# Side-chain recognition between a nanobody and a viral A-type inclusion protein

The target is a viral A-type inclusion protein from Hymenobacteraceae, possibly a single domain of it.

Target sequence: MVGLCACLGCDRGNTVKVEKAPEKTRIDLLKDEVMAKHDSAMAKYGELYIERKRLSQQADSVPESNAALKEKYGESILALIKADDAMMQWMRSYQAPDSLSEDAALQYLQKEKQEIEVIQQQIKTSLAKAKALNLPKK

Starting nanobody, numbered sequentially along the chain: QVQLQESGGGLVQAGGSLRLSCVASGRISSSDVMVWFRQAPGKERKFVAAIWEGNIKDAESVKGRFTISRDNAKNTVHLQMNSLKPEDTAVYYCHSVDREIGEPYWGKGTQVTVSS

The predicted pose of the binder on its target:
Amino acid sequence: MVGLCACLGCDRGNTVKVEKAPEKTRIDLLKDEVMAKHDSAMAKYGELYIERKRLSQQADSVPESNAALKEKYGESILALIKADDAMMQWMRSYQAPDSLSEDAALQYLQKEKQEIEVIQQQIKTSLAKAKALNLPKK
Amino acid sequence: QVQLQESGGGLVQAGGSLRLSCVASGRISSSDVMVWFRQAPGKERKFVAAIWEGNIKDAESVKGRFTISRDNAKNTVHLQMNSLKPEDTAVYYCHSVDREIGEPYWGKGTQVTVSS
């Protein structure tokens, strides 16, 4: 949200700023994007543990003779654990780049945006895989 | 059954402040992830703030206005809410995840209503 010169399409009448609330910088906008993705991922974080507990309990009932189903439970549980670890490691390591130069801060934030996007997808995919997995009817 | 009990909600005018508390029936440790979520009527539950191992993360919508803190000696997590807006109206839920044993817990929620 950037204030513009009153002239439409004009390259004259440059940047006389209108006195109003401060506009967000490019860095502020990118910080907002990163944190919005973080917040969305965290809204689903507890579901990782709900599904992990459900799958662990169900896995105890899978007969040893059904190795394929046992493997699917193991893979799904592992995916949930990996998504958890990735989310918490990202949260532990991320710091707003308030002490970096403008160029370094933008580069850092673009990298962190890509990383949190991967984590969002990891959470989404691991949850979908878990929710699709159930014991067959006896 | 582990319980989390929220308190401190209520009706407040825009610009006002509230302090929410969440008391756990069992011990909480610094390794637990303690989270505040909120849910407005007809909407999905949204992340507000989290605290774990001395780290804090806030939602963009509350950044600079809300502060999460933890008192492990009292098994309590707080959410100090300043400069409240009508958009903050929601039921606020405390959520804990014991990462050591993998157990999540939810409180029953406390209503916050901000009038204009």

All structures and binding effects here are computed estimates that only experiments could confirm.

## Step 1. Pro104Val

Pro104, in the binder's CDR3, rests against the target's Tyr49. The predicted call on Pro104Val is better, and the variant becomes the parent, the design against which the next mutation is judged.

Val104 lies against target Gly46 and Ile50 instead, while binder Val33 loses contact with target Met88. Glycine leaves a hollow on a helix surface, and a short, branched hydrocarbon probably fits well between that hollow and the neighbouring isoleucine.

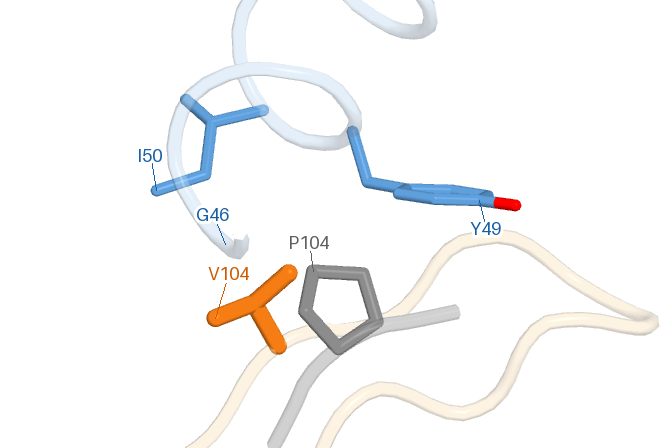
Pro104Val near target Gly46, Tyr49 and Ile50, with the old side chain gray, the new one orange and target residues blue. Dashes in these pictures mark polar contacts in a single prediction; the description keeps to bonds found in a majority of the models.

## Step 2. Val97Leu

Binder Val97, also in CDR3, sits against the target's Tyr45 and Tyr49. For the Val97Leu variant, predicted affinity relative to the parent falls sharply.

Leucine touches the same tyrosines, but binder Val33 loses its contact with Tyr45. Since both side chains are nonpolar, shape is the likely problem: the longer leucine may hold neighbouring parts of the binder away from the helix.

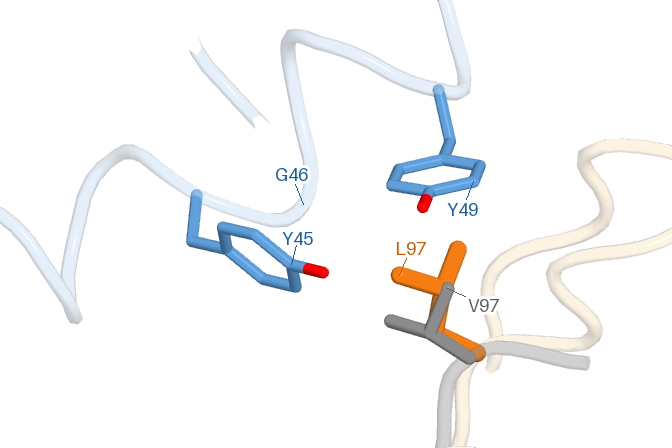
Val97Leu with target Tyr45, Gly46 and Tyr49.

## Step 3. Asp58His + His95Ser

The binder's Asp58, in CDR2, only grazes target Met35, and its His95, in CDR3, only grazes target Gly46. Together, Asp58His + His95Ser is predicted to underperform the parent.

Neither new residue keeps a stable contact with the target, although binder Phe47 now reaches target Met91. These small changes do not explain the decline, and neither mutation can be singled out.

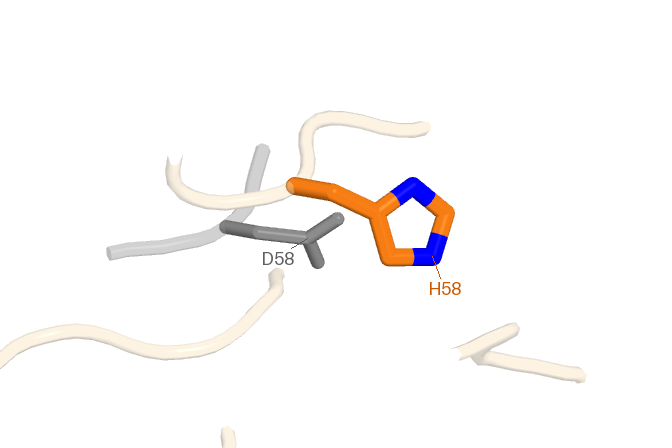
Asp58His, with no target residue near enough to be drawn.

## Step 4. Asp58Glu + Glu103Asn

Binder Asp58 lies at the fringe of target Met35, while Glu103 in CDR3 forms a salt bridge with target Lys53. Asp58Glu + Glu103Asn makes the binder hold the target better in the model, and both mutations pass into the new parent.

Glu58 still only brushes Met35. Asn103 replaces the salt bridge with a hydrogen bond to Lys53, and binder Arg99 gains a hydrogen bond to target Tyr45. Exposed salt bridges compete with water, so a neutral partner may serve adequately here, but the gain belongs to the pair.

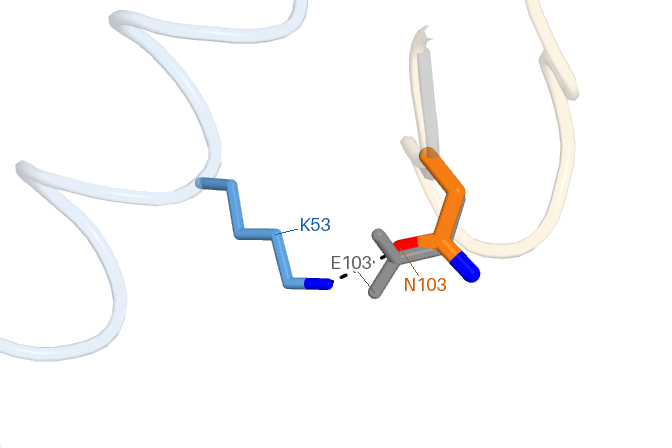
Glu103Asn beside target Lys53.

## Step 5. Val97Thr + Val104Asp

In the parent's CDR3, Val97 meets target Tyr45 and Tyr49, and Val104 meets target Gly46 and Ile50. The computed verdict on Val97Thr + Val104Asp is far worse.

The variant has no reliable modelled placement on the target. Threonine keeps valine's shape but adds a hydroxyl, and aspartate adds a charge. Burying polar groups against this largely nonpolar helix face is probably costly, though this step cannot divide the cost between them.

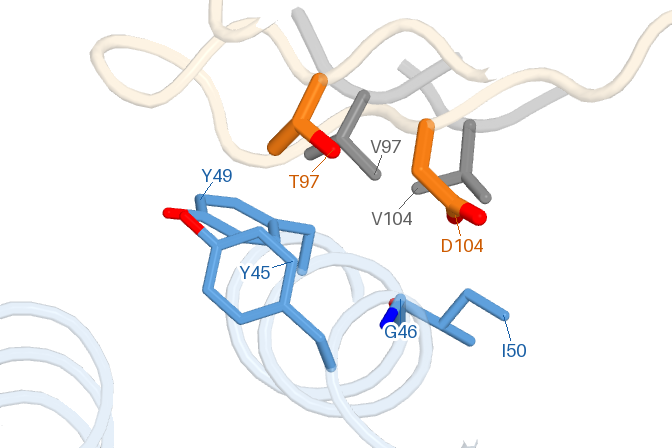
Val97Thr + Val104Asp with target Tyr45, Gly46, Tyr49 and Ile50.

## Step 6. Glu53Ile + Asp98Pro

Binder Glu53, in CDR2, pairs with the charge of target Arg92, and Asp98, in CDR3, lightly contacts target Tyr49. For the Glu53Ile + Asp98Pro variant, predicted affinity falls below the parent's.

Ile53 finds no lasting partner. Pro98 settles against Tyr49, and binder Val33, Phe47 and Asn55 gain contacts with target Met88, Met91 and Arg92, respectively. However, binder Val97 leaves Tyr49, and Arg99 loses its hydrogen bonds to target Tyr45 and Tyr49. The missing salt bridge, a loop reshaped by proline, or both could outweigh the added packing.

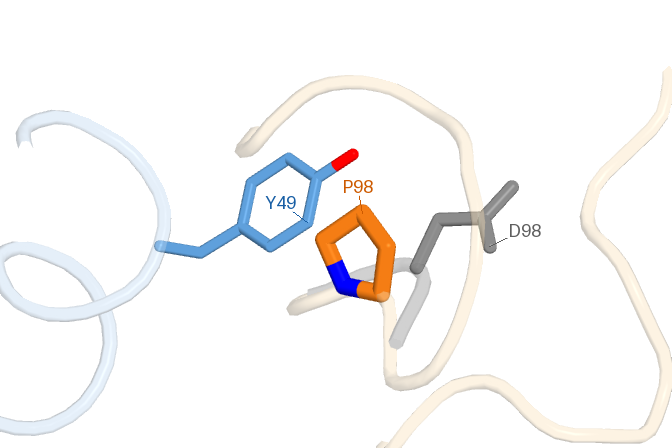
Asp98Pro beside target Tyr49.

## Step 7. Lys57Trp + Arg99Tyr

Binder Lys57, in CDR2, lies against target Met91 and hydrogen-bonds to the backbone of Met91 and Tyr94. Arg99, in CDR3, forms salt bridges with target Asp84 and Asp85, hydrogen-bonds to Tyr45 and Tyr49, and leans on Tyr49 and Met88. Lys57Trp + Arg99Tyr is predicted to trail the parent by a wide margin.

No trustworthy complex emerges. Both mutations replace a flexible, positively charged donor with a bulky aromatic side chain, and either could disrupt the polar contacts.

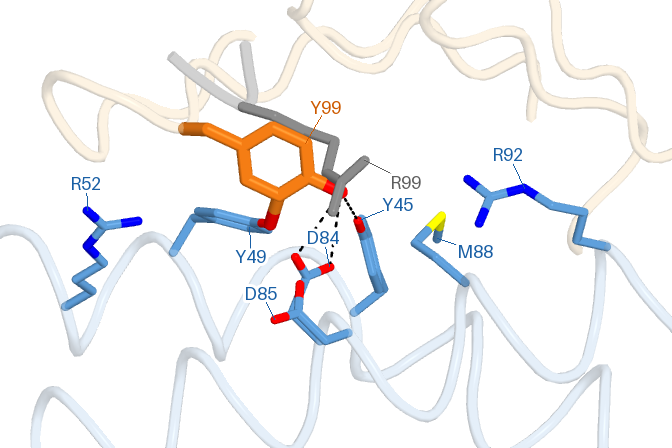
Arg99Tyr among target Tyr45, Tyr49, Asp84, Asp85 and Met88.

## Step 8. Val33His + Val104Ser

Binder Val33, in CDR1, contacts target Tyr45, while Val104 covers target Gly46 and Ile50. Val33His + Val104Ser is expected to make the binder attach much more weakly.

The model cannot settle on a binding arrangement. Histidine is larger and more polar than valine, and serine is smaller and more polar. Nonpolar packing may suffer at both sites, but their separate effects are unresolved.

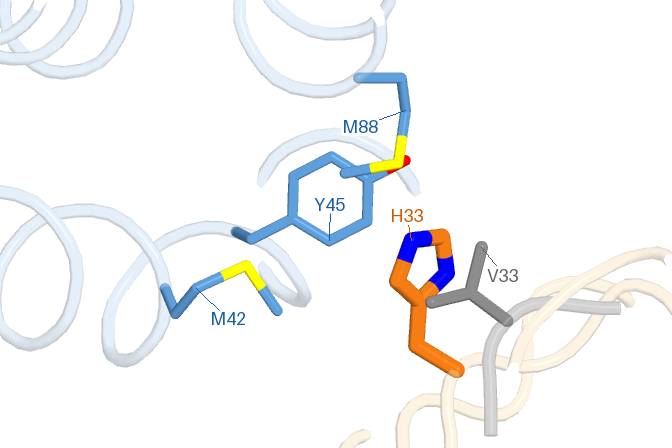
Val33His with target Met42, Tyr45 and Met88.

## Step 9. Glu53Trp

The parent's Glu53 makes a salt bridge with target Arg92. The predicted call on Glu53Trp is no real difference, so the parent stays.

The variant docks differently, with Trp53 against target Ala59 and Lys70, away from its former partner. Because the binding arrangement has changed, the similar outcome does not show that the original interface tolerates tryptophan or can spare the salt bridge.

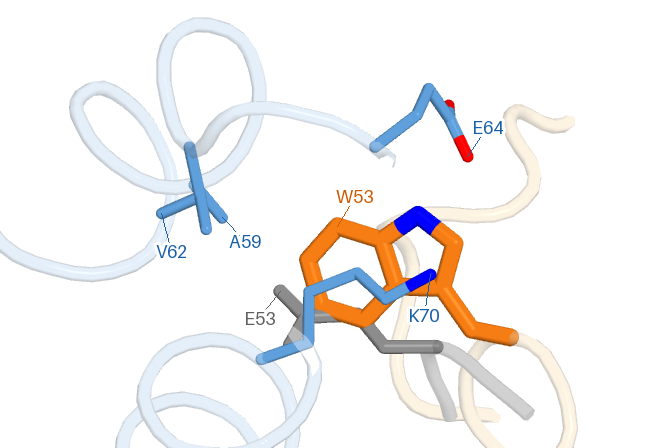
Glu53Trp near target Ala59, Val62, Glu64 and Lys70, with the old binder laid onto the new pose.

## Step 10. Val33Ala

Binder Val33 rests on the target's Tyr45. For the Val33Ala variant, computed affinity drops far below the parent's.

Alanine hardly reaches the tyrosine. The salt bridge from binder Glu53 to target Arg92 disappears, as does the hydrogen bond from binder Arg99 to Tyr45. Valine's methyl groups appear to fill a space that helps seat both CDR2 and CDR3.

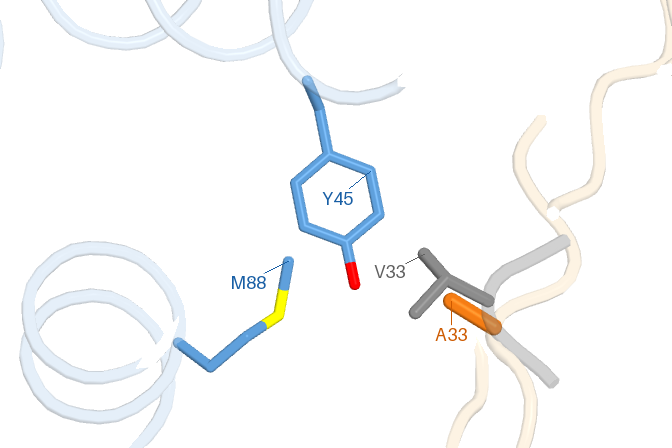
Val33Ala with target Tyr45 and Met88.

## Step 11. Arg99Met

Binder Arg99 links the target's Asp84 and Asp85 with its Tyr45, Tyr49 and Met88, despite the like charge of target Arg92 nearby. Arg99Met is predicted to underperform the parent severely.

No dependable pose is found. Methionine preserves a long, flexible chain but has neither a positive charge nor a side-chain hydrogen-bond donor. This suggests that nonpolar packing alone cannot replace arginine's guanidinium group.

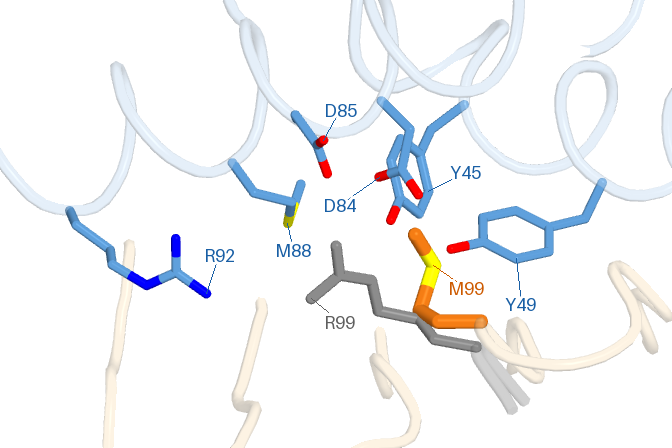
Arg99Met laid onto the parent's pose, with target Tyr45, Tyr49, Asp84, Asp85 and Met88.

## Step 12. Val97Arg

Binder Val97 nestles against target Tyr45 and Tyr49. Val97Arg makes the binder grip the target far less well, according to the prediction.

The placement of the binder becomes uncertain. A long, charged side chain probably cannot fit where even leucine fares badly. Taken with the threonine-containing variant, this points to a site suited to a compact nonpolar residue.

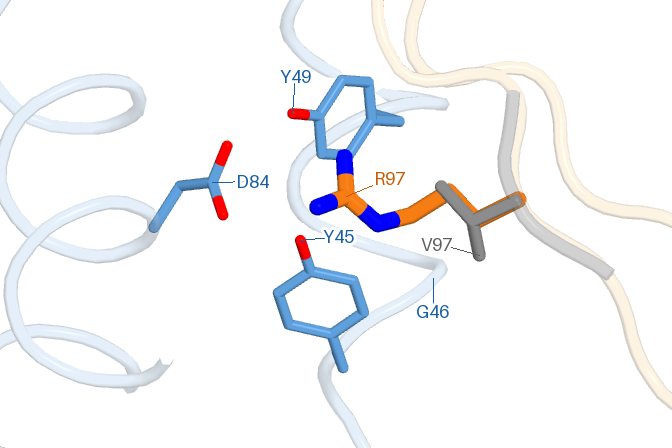
Val97Arg laid onto the parent's pose, with target Tyr45, Gly46, Tyr49 and Asp84.

## Step 13. Asn55Asp

Asn55, in the binder's CDR2, makes only glancing contact with target Arg92. The computed verdict on Asn55Asp is worse.

Asp55 both lies against Arg92 and forms a salt bridge with it, so the contacts do not account for the loss. One possibility is that, with binder Glu53 already serving that arginine, another carboxylate costs more in repulsion and lost hydration than it returns.

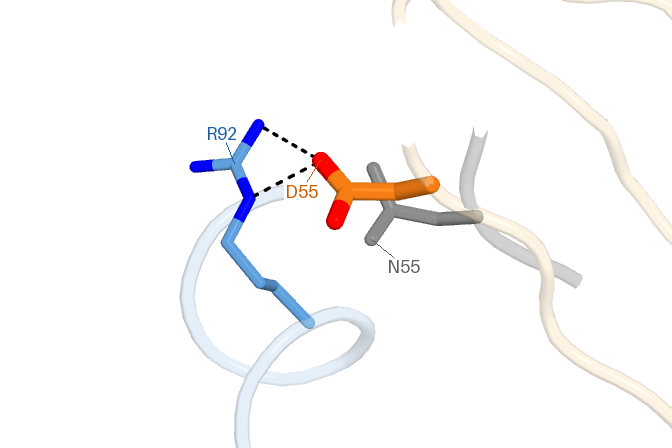
Asn55Asp beside target Arg92.

## Step 14. Arg99Tyr

Binder Arg99, which bonds to target Asp84, Asp85, Tyr45 and Tyr49, now changes to tyrosine while Lys57 stays in place. For the Arg99Tyr variant, predicted affinity falls steeply.

Again there is no credible docked structure. Tyrosine can donate a hydrogen bond but, like methionine, cannot balance the aspartates' charge. This mutation is enough to account for the result of step 7, leaving the effect of Lys57Trp unknown.

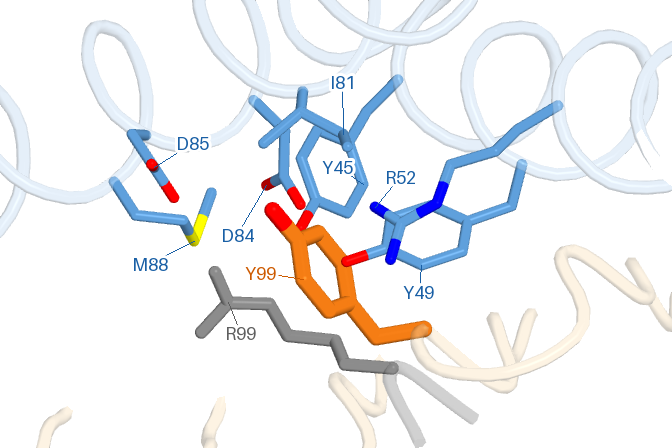
Arg99Tyr laid onto the parent's pose, with target Tyr45, Tyr49, Asp84, Asp85 and Met88.

## Step 15. Val104Asp

Binder Val104 lies over target Gly46 and Ile50, and this time it changes without Val97. Val104Asp is predicted to stand well below the parent.

Asp104 abandons that patch for target Tyr49 and Lys53, making a salt bridge and a backbone hydrogen bond with the lysine. Binder Val33 regains target Met88, but Arg99 loses its hydrogen bonds to target Tyr45 and Tyr49. The new ion pair apparently cannot repay the lost packing and the disturbance to CDR3.

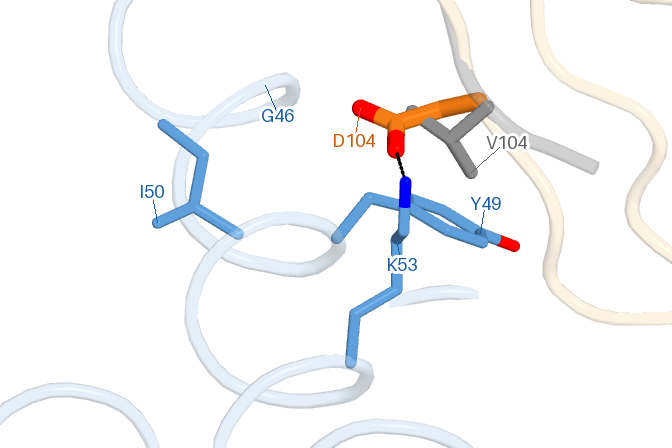
Val104Asp near target Gly46, Tyr49, Ile50 and Lys53, with the old binder laid onto the new pose.

## Step 16. Trp52Phe

Trp52, in the binder's CDR2, presses against target Met88 and Met91. Trp52Phe makes the binder hold the target better in the model, and the mutation is kept.

Phe52 retains Met88 and touches Arg92 in place of Met91. Binder Asn55 takes up contact with Met91, and Val33 reaches Met88. The smaller ring probably preserves aromatic packing against methionine while letting its neighbours approach more closely.

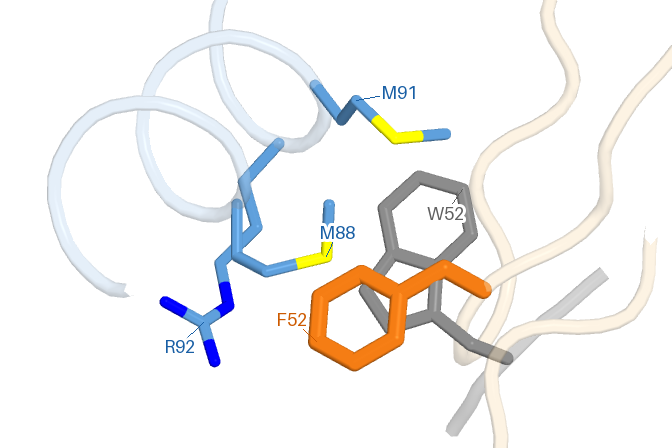
Trp52Phe with target Met88, Met91 and Arg92.

## What the target asks of a binder

The best design carries Trp52Phe + Asp58Glu + Glu103Asn + Pro104Val. It is predicted to bind far better than the starting nanobody, and its interface is modelled with confidence.

Final sequence: QVQLQESGGGLVQAGGSLRLSCVASGRISSSDVMVWFRQAPGKERKFVAAIFEGNIKEAESVKGRFTISRDNAKNTVHLQMNSLKPEDTAVYYCHSVDREIGNVYWGKGTQVTVSS

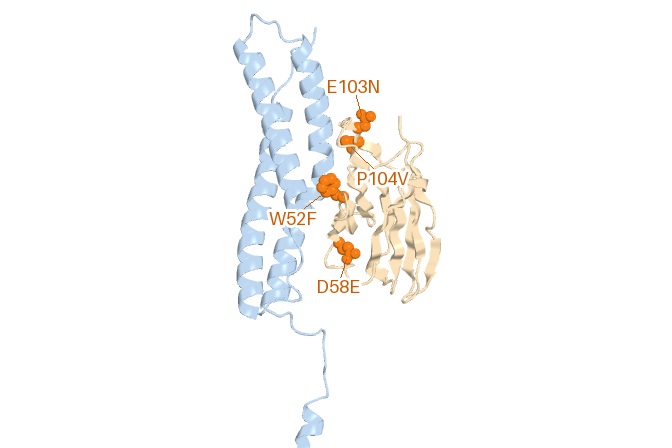
The final complex, with the target pale blue, the binder pale orange and side chains that differ from the start as orange spheres.

The predictions favor closely fitted nonpolar side chains along the target's helices. Valine suits binder position 33 against Tyr45 and Met88, position 97 against Tyr45 and Tyr49, and position 104 against Gly46 and Ile50. At binder position 52, phenylalanine is preferred to tryptophan beside Met88. The binder's framework residues Phe37 and Phe47, never varied, cover the target's stretch from His38 to Ala43.

The clearest polar requirement is arginine at binder position 99, joining the target's Asp84 and Asp85 to its tyrosines. The favored design also keeps Lys57 on the backbone of target Met91 and Tyr94, Glu53 and a neutral Asn55 at target Arg92, and Asn103 at target Lys53, although the individual worth of Lys57, Glu53 and Asn103 is less certain.

The predictions argue against removing the charge at binder position 99, shrinking 33, enlarging 97, or placing aspartate at 55 or 104. On this surface, they favor preserving a snug fit over adding salt bridges.